# Fitting a Minibinder to a DUF3168 Protein

A tryptophan stood out among the strands of our target, a DUF3168 domain-containing protein from Pseudomonadota. It shared the site with histidines, threonines and arginines, bordered by loops carrying aspartates.

Here is the target: MSFETTAQQIVYYALNGNLSAPVYDDVAVLPDGQPMSGFPYVVIGNDTHRPFDTDDTVGSSSTVTIHVWSKYPGFKECKSIMGEIYDLLNRASLTKAGFNVVDCLWEYSDTSTDPDGETRHGVTRYRLTIQET

And here is the starting 77-residue minibinder: SSEEYYSVALSIYKTLRQPGSPGYAEFIRMFRDFLERGEDRLPSREDLERLLEEVKRRDKGYLKWAIHELEYVIEND

Structure prediction before any mutation:
Amino acid sequence: MSFETTAQQIVYYALNGNLSAPVYDDVAVLPDGQPMSGFPYVVIGNDTHRPFDTDDTVGSSSTVTIHVWSKYPGFKECKSIMGEIYDLLNRASLTKAGFNVVDCLWEYSDTSTDPDGETRHGVTRYRLTIQET
Amino acid sequence: SSEEYYSVALSIYKTLRQPGSPGYAEFIRMFRDFLERGEDRLPSREDLERLLEEVKRRDKGYLKWAIHELEYVIEND
């Protein structure tokens, strides 16, 4: 089982069904560019992986980037959802069969307005330290 | 690594397609072209650095998140 899919799955399972917005792990828009579920929504984006091995364990220091989109005027809704993500992930006891999730720590967040002048976009990144058991 | 360079570009491309905004069209094409070349030969660090510089040059303040992701992968490789 690879760490490349494991970090994403850990984050997805922790968030899906536990936020005030639907969570997707891939493209979540219709051909006309409208979101499948409407706004707001959350997408799990890019992940990175670096070795974190010990004498007898194989591990990874992985990052996962998470995106939030909202149409609420201003950043209140976007930041509220980012806060929910933080509460669910930062220093959380996360689980995945076959792995020990040593920690999950917030690294970075920012917000911006998309070119349409209306859509608010939040981005946040978490670092997971994961070992095979 | 060249796999991570391709992967971050693919992730940004997918993310740019999420919002239905014509303001992203130029960037969507830019990333699509990068990825198509990467299917034949995985991108080098120089290829990703060139993409980053082009994004920075054309961005009007909408792609700070993408610039950050590209810089992060380059710096931590």

Every structure and binding outcome that follows came from computational prediction, and none was measured.

That tryptophan, target W69, initially met the binder's helix 1. Helix 4 lay across target H121, V123 and R125, while helix 2 reached the target loop at D114 and P115. Each trial altered the best binder so far, which we will call the parent.

## Trial 1: H68K

Binder H68, in helix 4, rested against target Y108 and hydrogen-bonded to R125. The H68K variant's predicted binding was judged about equivalent, and the parent stayed. Lysine kept the Y108 contact without the hydrogen bond, while binder E69 gained one to target N46. The histidine's bond seemed dispensable here.

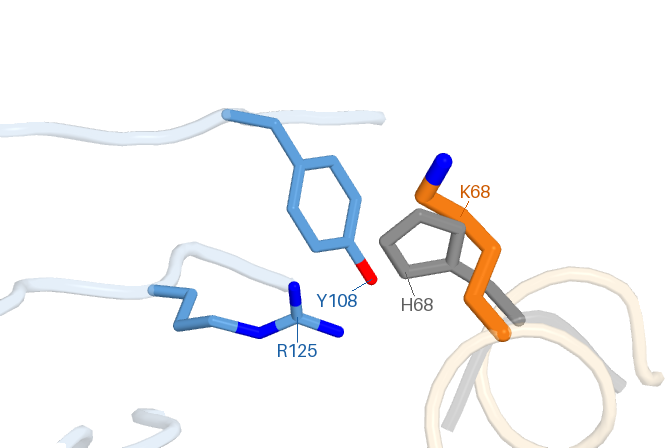
H68K beside target Y108 and R125, with the old side chain gray, the new one orange and target residues blue. Here and below, any dashes link polar atoms that lie close in one sampled model; the discussion ignores those that don't recur across predictions.

## Trial 2: P19H/E69M/Y72F

Binder loop residue P19 grazed target Y41. In helix 4, E69 bonded to target T65 and R125, while Y72 lay against T63 and R125 and hydrogen-bonded to R127. When these substitutions were modeled, the complex was stabilized, and all three were carried forward.

H19 now reached target W69, M69 met N46, and F72 retained the ring's packing. Added packing may have outweighed the lost polar bonds, though no substitution could be credited alone.

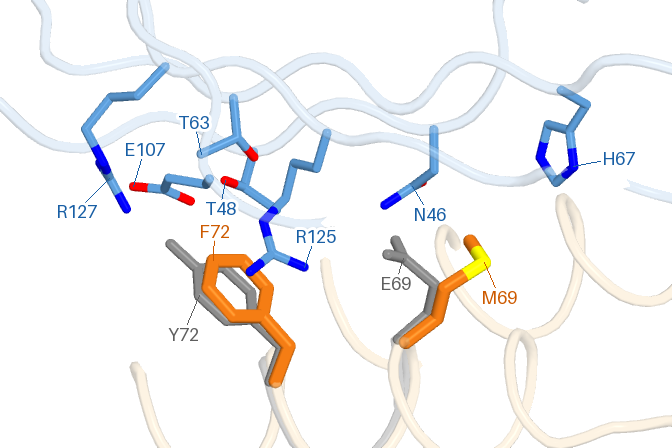
Y72F and E69M among target N46, T63, R125 and R127.

## Trial 3: E4R/V8M/V73L

Consider binder E4 and V8 in helix 1 and V73 in helix 4, which only brushed the target around N46, T48 and H49. With E4R/V8M/V73L, predicted affinity fell sharply, and the parent remained. No reliable pose emerged. Perhaps the arginine was repelled by target R50, but either larger hydrophobic residue could have contributed.

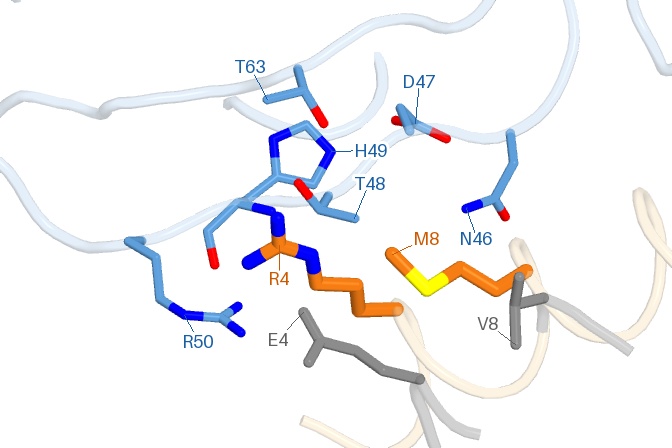
E4R and V8M laid onto the earlier design's pose, near target N46, T48, H49 and R50.

## Trial 4: F72D

Binder F72 lay against target T63 and R125. Per the model, F72D lowered affinity, so it was dropped. Aspartate formed a salt bridge with R125, but the ring's packing vanished, as did that of binder H68 on R125. Charge pairing apparently could not replace a broad contact surface.

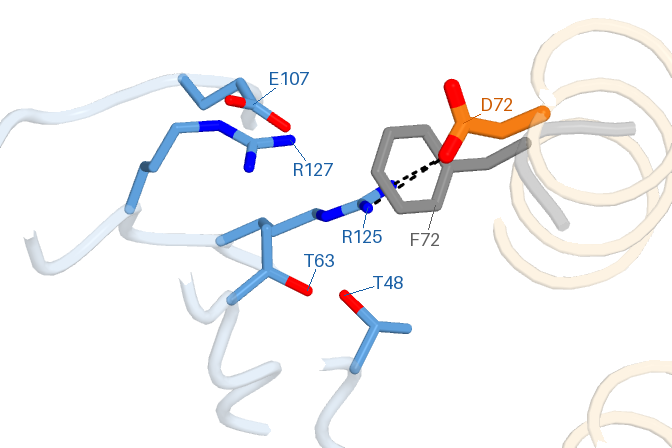
F72D near target T63, E107 and R125.

## Trial 5: F72L

Leucine next replaced the same ring over target T63 and R125. Upon F72L, the complex was predicted to form far less readily, and phenylalanine stayed. Leucine scarcely reached R125, suggesting that hydrophobicity without the ring's reach and flatness was insufficient.

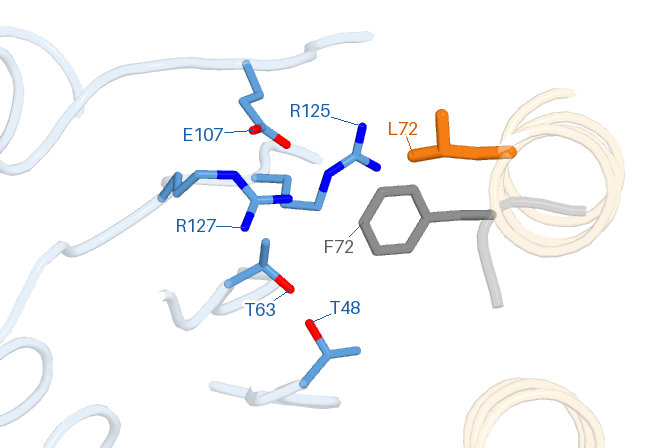
F72L near target T63, R125 and R127.

## Trial 6: F72M

F72M put a flexible chain where the ring had met target T63 and R125. Its predicted binding was judged worse than the parent's, and it was set aside. Methionine touched R125 but missed T63, and binder H68 lost its packing on R125. Together, these replacements pointed toward an aromatic preference.

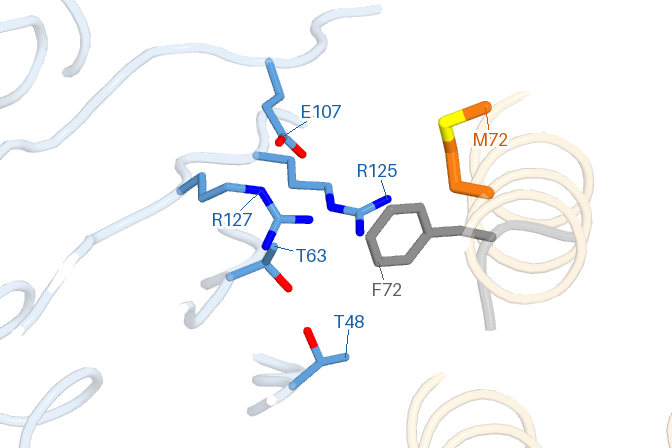
F72M beside target T48, T63 and R125.

## Trial 7: E4K/S7G/K64L

In helix 1, binder E4 skimmed target T48 and H49, and S7 hydrogen-bonded to N46. K64, in helix 4, paired with target D110 and bonded to the T111 backbone. When E4K/S7G/K64L was modeled, the complex was greatly destabilized, and the parent stood. The binder could not be placed with confidence. Charge reversal, a helix-loosening glycine and a missing salt bridge were all plausible causes.

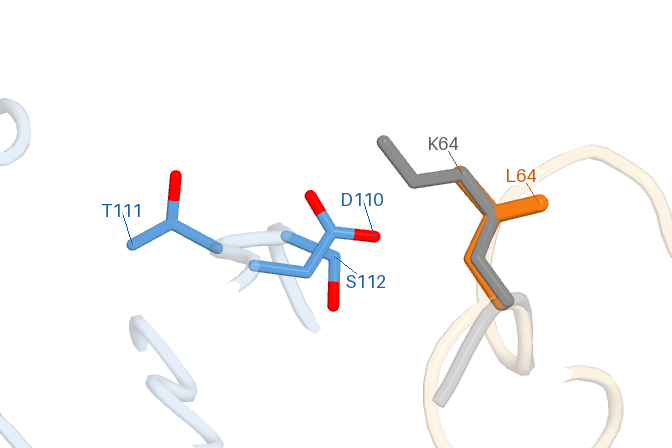
K64L beside target D110, T111 and S112.

## Trial 8: Y62F

Consider Y62F, at a binder loop position touching target D114 and P115. Predicted affinity was essentially unchanged, and tyrosine was retained. Phenylalanine made the same contacts, with gains and losses elsewhere, so the hydroxyl probably contributed little.

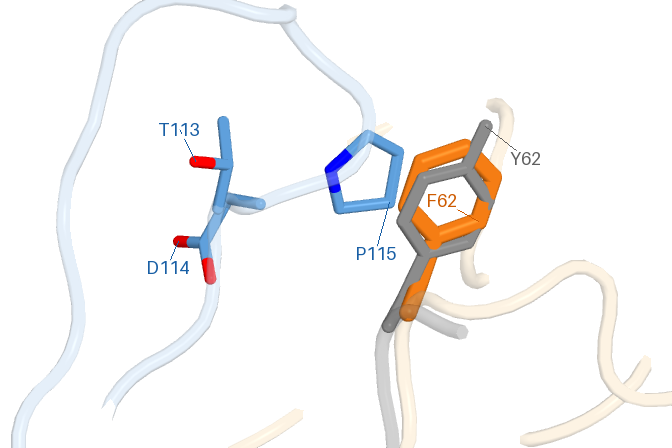
Y62F beside target T113, D114 and P115.

## Trial 9: Y24E

Binder Y24, in helix 2, also leaned on target D114 and P115, hydrogen-bonding to the aspartate. The model indicated that Y24E lowered affinity, and it was not kept. Glutamate still touched P115 but brought negative charge close to D114, likely trading a hydrogen bond for repulsion.

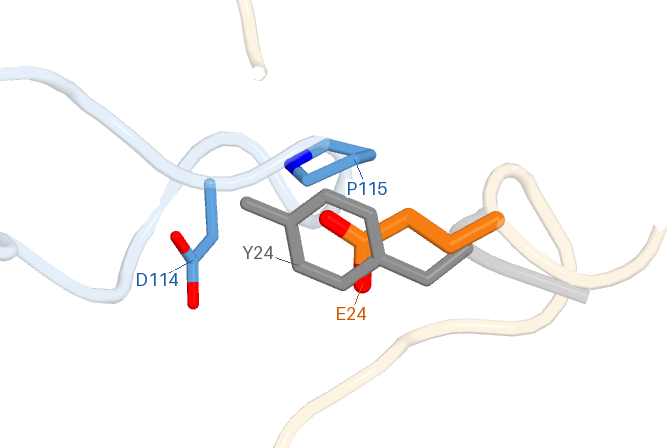
Y24E facing target D114 and P115.

## Trial 10: S11E/H19M/H68N

Binder S11, in helix 1, touched target N46, H19 met W69, and H68 engaged Y108 and R125. Upon S11E/H19M/H68N, the modeled complex formed far less readily, leaving the parent in place. Without a dependable pose, contacts could not explain the loss or single out a substitution.

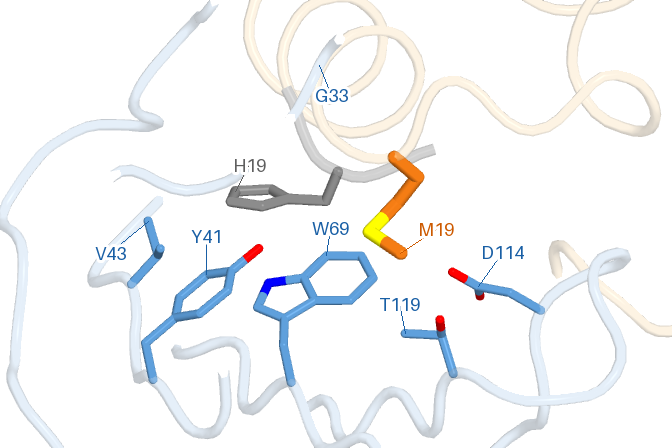
H19M near target Y41, W69 and T119.

## Trial 11: Q18I/H19M/K64S

Binder Q18, in helix 1, grazed target G33 and Q34, H19 rested on W69, and K64 bonded to D110 and T111. This variant's computed binding was judged far worse, and it was discarded.

I18 met target V27 and G33, M19 touched W69 and D114, and S64 hydrogen-bonded to D110. These contacts may have been poor compensation for the histidine ring or the lysine's salt bridge.

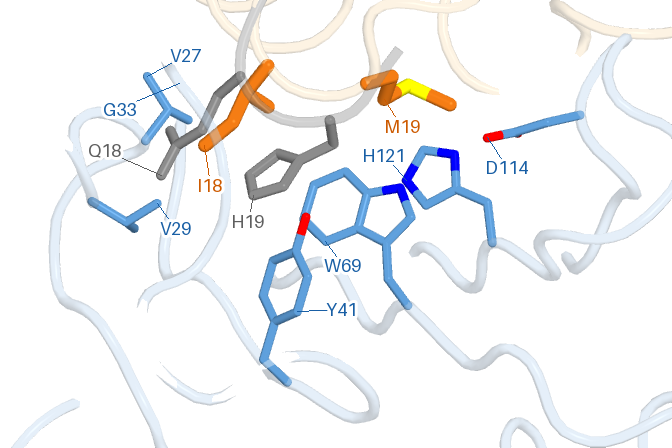
Q18I and H19M among target V27, G33, W69 and D114.

## Trial 12: E4R/T15V/H68Q

Binder E4 lightly touched target T48 and H49, T15 in helix 1 met W69, and H68 contacted Y108 and R125. When E4R/T15V/H68Q was modeled, the complex was strongly destabilized, and the parent held. No trustworthy pose was found. Every variant with a positive residue at position 4 had behaved this way, hinting at repulsion from target R50, although other substitutions always came along.

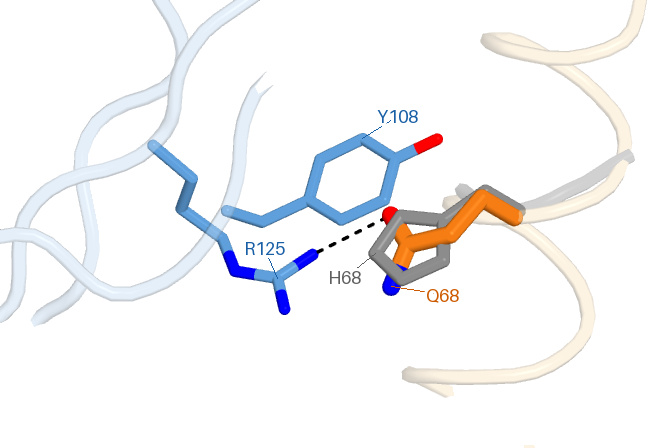
H68Q beside target Y108 and R125.

## Trial 13: S21N

Consider S21N, where the binder's loop serine only just reached target P115. Predicted affinity was raised, and this became the parent. Asparagine settled against P115, perhaps through its greater reach. Binder E4 and Q18 also gained hydrogen bonds to the target backbone, although W65 lost its bond to target H121.

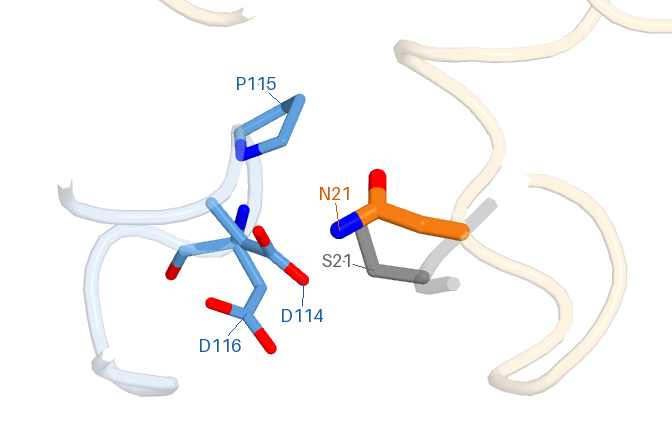
S21N beside target D114, P115 and D116.

## Trial 14: Q18I

Binder Q18 now bonded backbone to backbone with target G33, and both touched and hydrogen-bonded to Y41. Per the model, Q18I alone left affinity about the same, so the parent stayed. Isoleucine leaned on target W69 instead, apparently an even exchange of polar bonds for nonpolar contact.

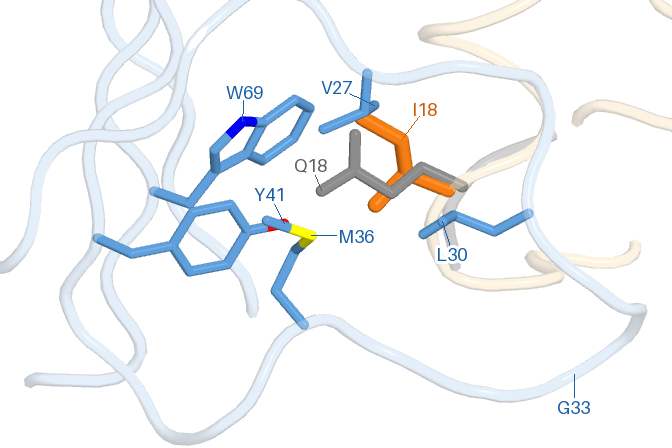
Q18I among target G33, Y41 and W69.

## Trial 15: H19Y/Y24F/K64L

Binder H19 contacted target F39, Y41 and W69, Y24 held D114 and P115, and K64 engaged D110 and T111. With H19Y/Y24F/K64L, the complex was expected to form far less readily, and none was adopted.

The binder took a different pose, with Y19 against target H67, W69 and H121, while F24 and L64 made no lasting contact. Losing polar anchors, or accommodating a larger ring, may have displaced it.

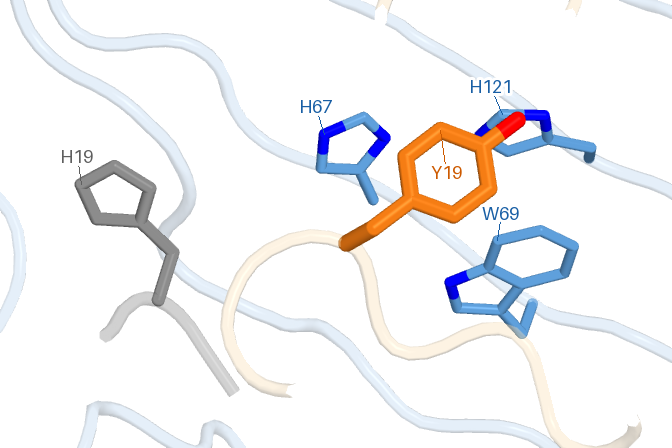
H19Y near target H67, W69 and H121, with the old binder laid onto the new pose.

## Trial 16: S11D/T15S/Q18I

Along helix 1, binder S11 touched target N46, T15 met W69, and Q18 bonded to G33 and Y41. The variant's predicted binding was judged better, making it the parent.

D11 hydrogen-bonded to target H67 and the N46 backbone, S15 stayed against W69, and I18 nestled among V27, Y41 and W69. Because Q18I alone had been neutral, the gain probably required one or both of its companions.

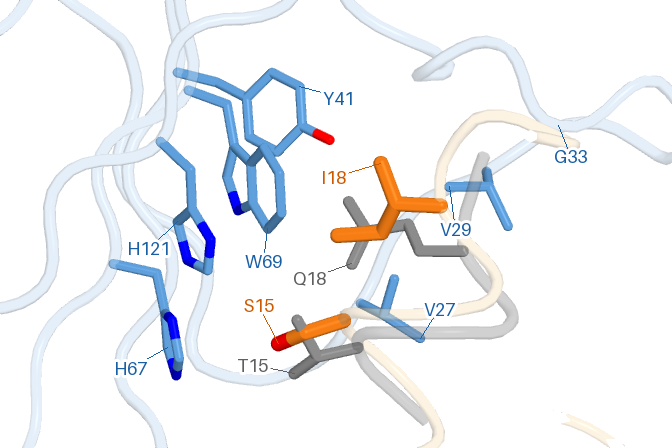
Q18I and T15S among target V27, Y41, H67 and W69.

## Trial 17: S1A/H19N/N21E

In the binder's loops, S1 brushed target R50, H19 contacted G33, F39, W69 and T119, and N21 bonded to D114 while touching P115 and D116. When S1A/H19N/N21E was modeled, the complex was severely destabilized, and the parent was kept. No convincing pose remained. Glutamate beside the target's aspartates, or loss of the histidine ring, could have been responsible.

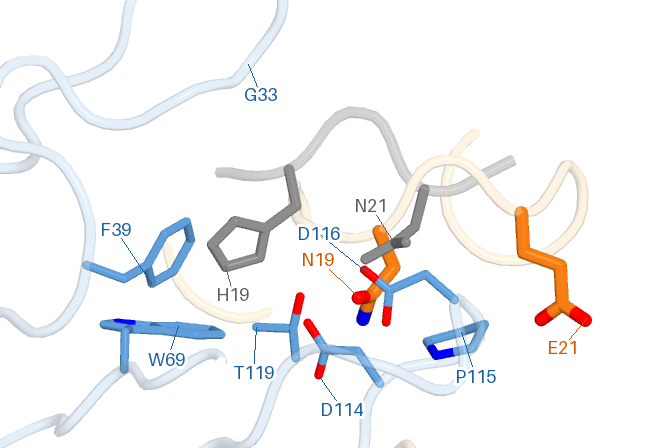
H19N and N21E laid onto the earlier design's pose, near target F39, W69, D114 and D116.

## The resulting design

The best design carried S11D/T15S/Q18I/P19H/S21N/E69M/Y72F. It was predicted to bind far better than the start, with a confidently modeled interface.

Its sequence was: SSEEYYSVALDIYKSLRIHGNPGYAEFIRMFRDFLERGEDRLPSREDLERLLEEVKRRDKGYLKWAIHMLEFVIEND

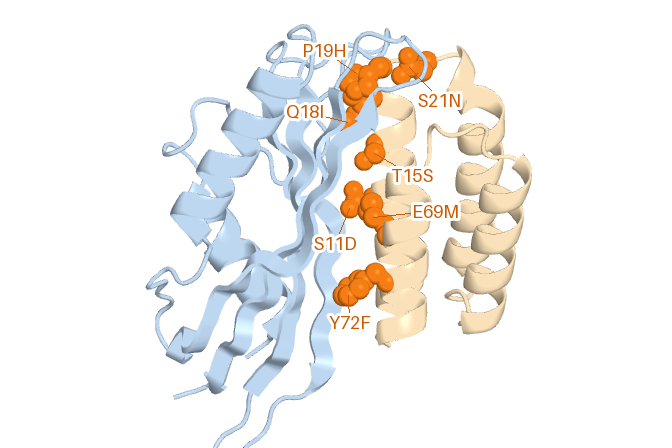
The whole final complex, with the target pale blue, the binder pale orange and side chains that differ from the start as orange spheres.

## What this target wanted

Around target W69, the predictions favored serine at binder position 15, isoleucine at 18 and histidine at 19. Against target H67, they favored aspartate at 11 and methionine at 69. All of these were adopted in groups, so their individual worth remained uncertain.

Single substitutions gave firmer support for an aromatic ring at binder 72, over target T63 and R125, and for neutral hydrogen-bonding side chains, binder N21 and Y24, at the acidic D114 loop. Binder position 62 accepted tyrosine or phenylalanine, and 68 accepted histidine or lysine. The final model also placed binder W65 on target H121 and V123, and paired binder E4, K14 and K64 with target R50, D26 and D110, respectively.

The predictions disfavored nonaromatic replacements at binder 72 and negative charge beside target D114. More tentatively, since these changes never came alone, they argued against positive charge at binder 4 and against giving up binder H19 or K64.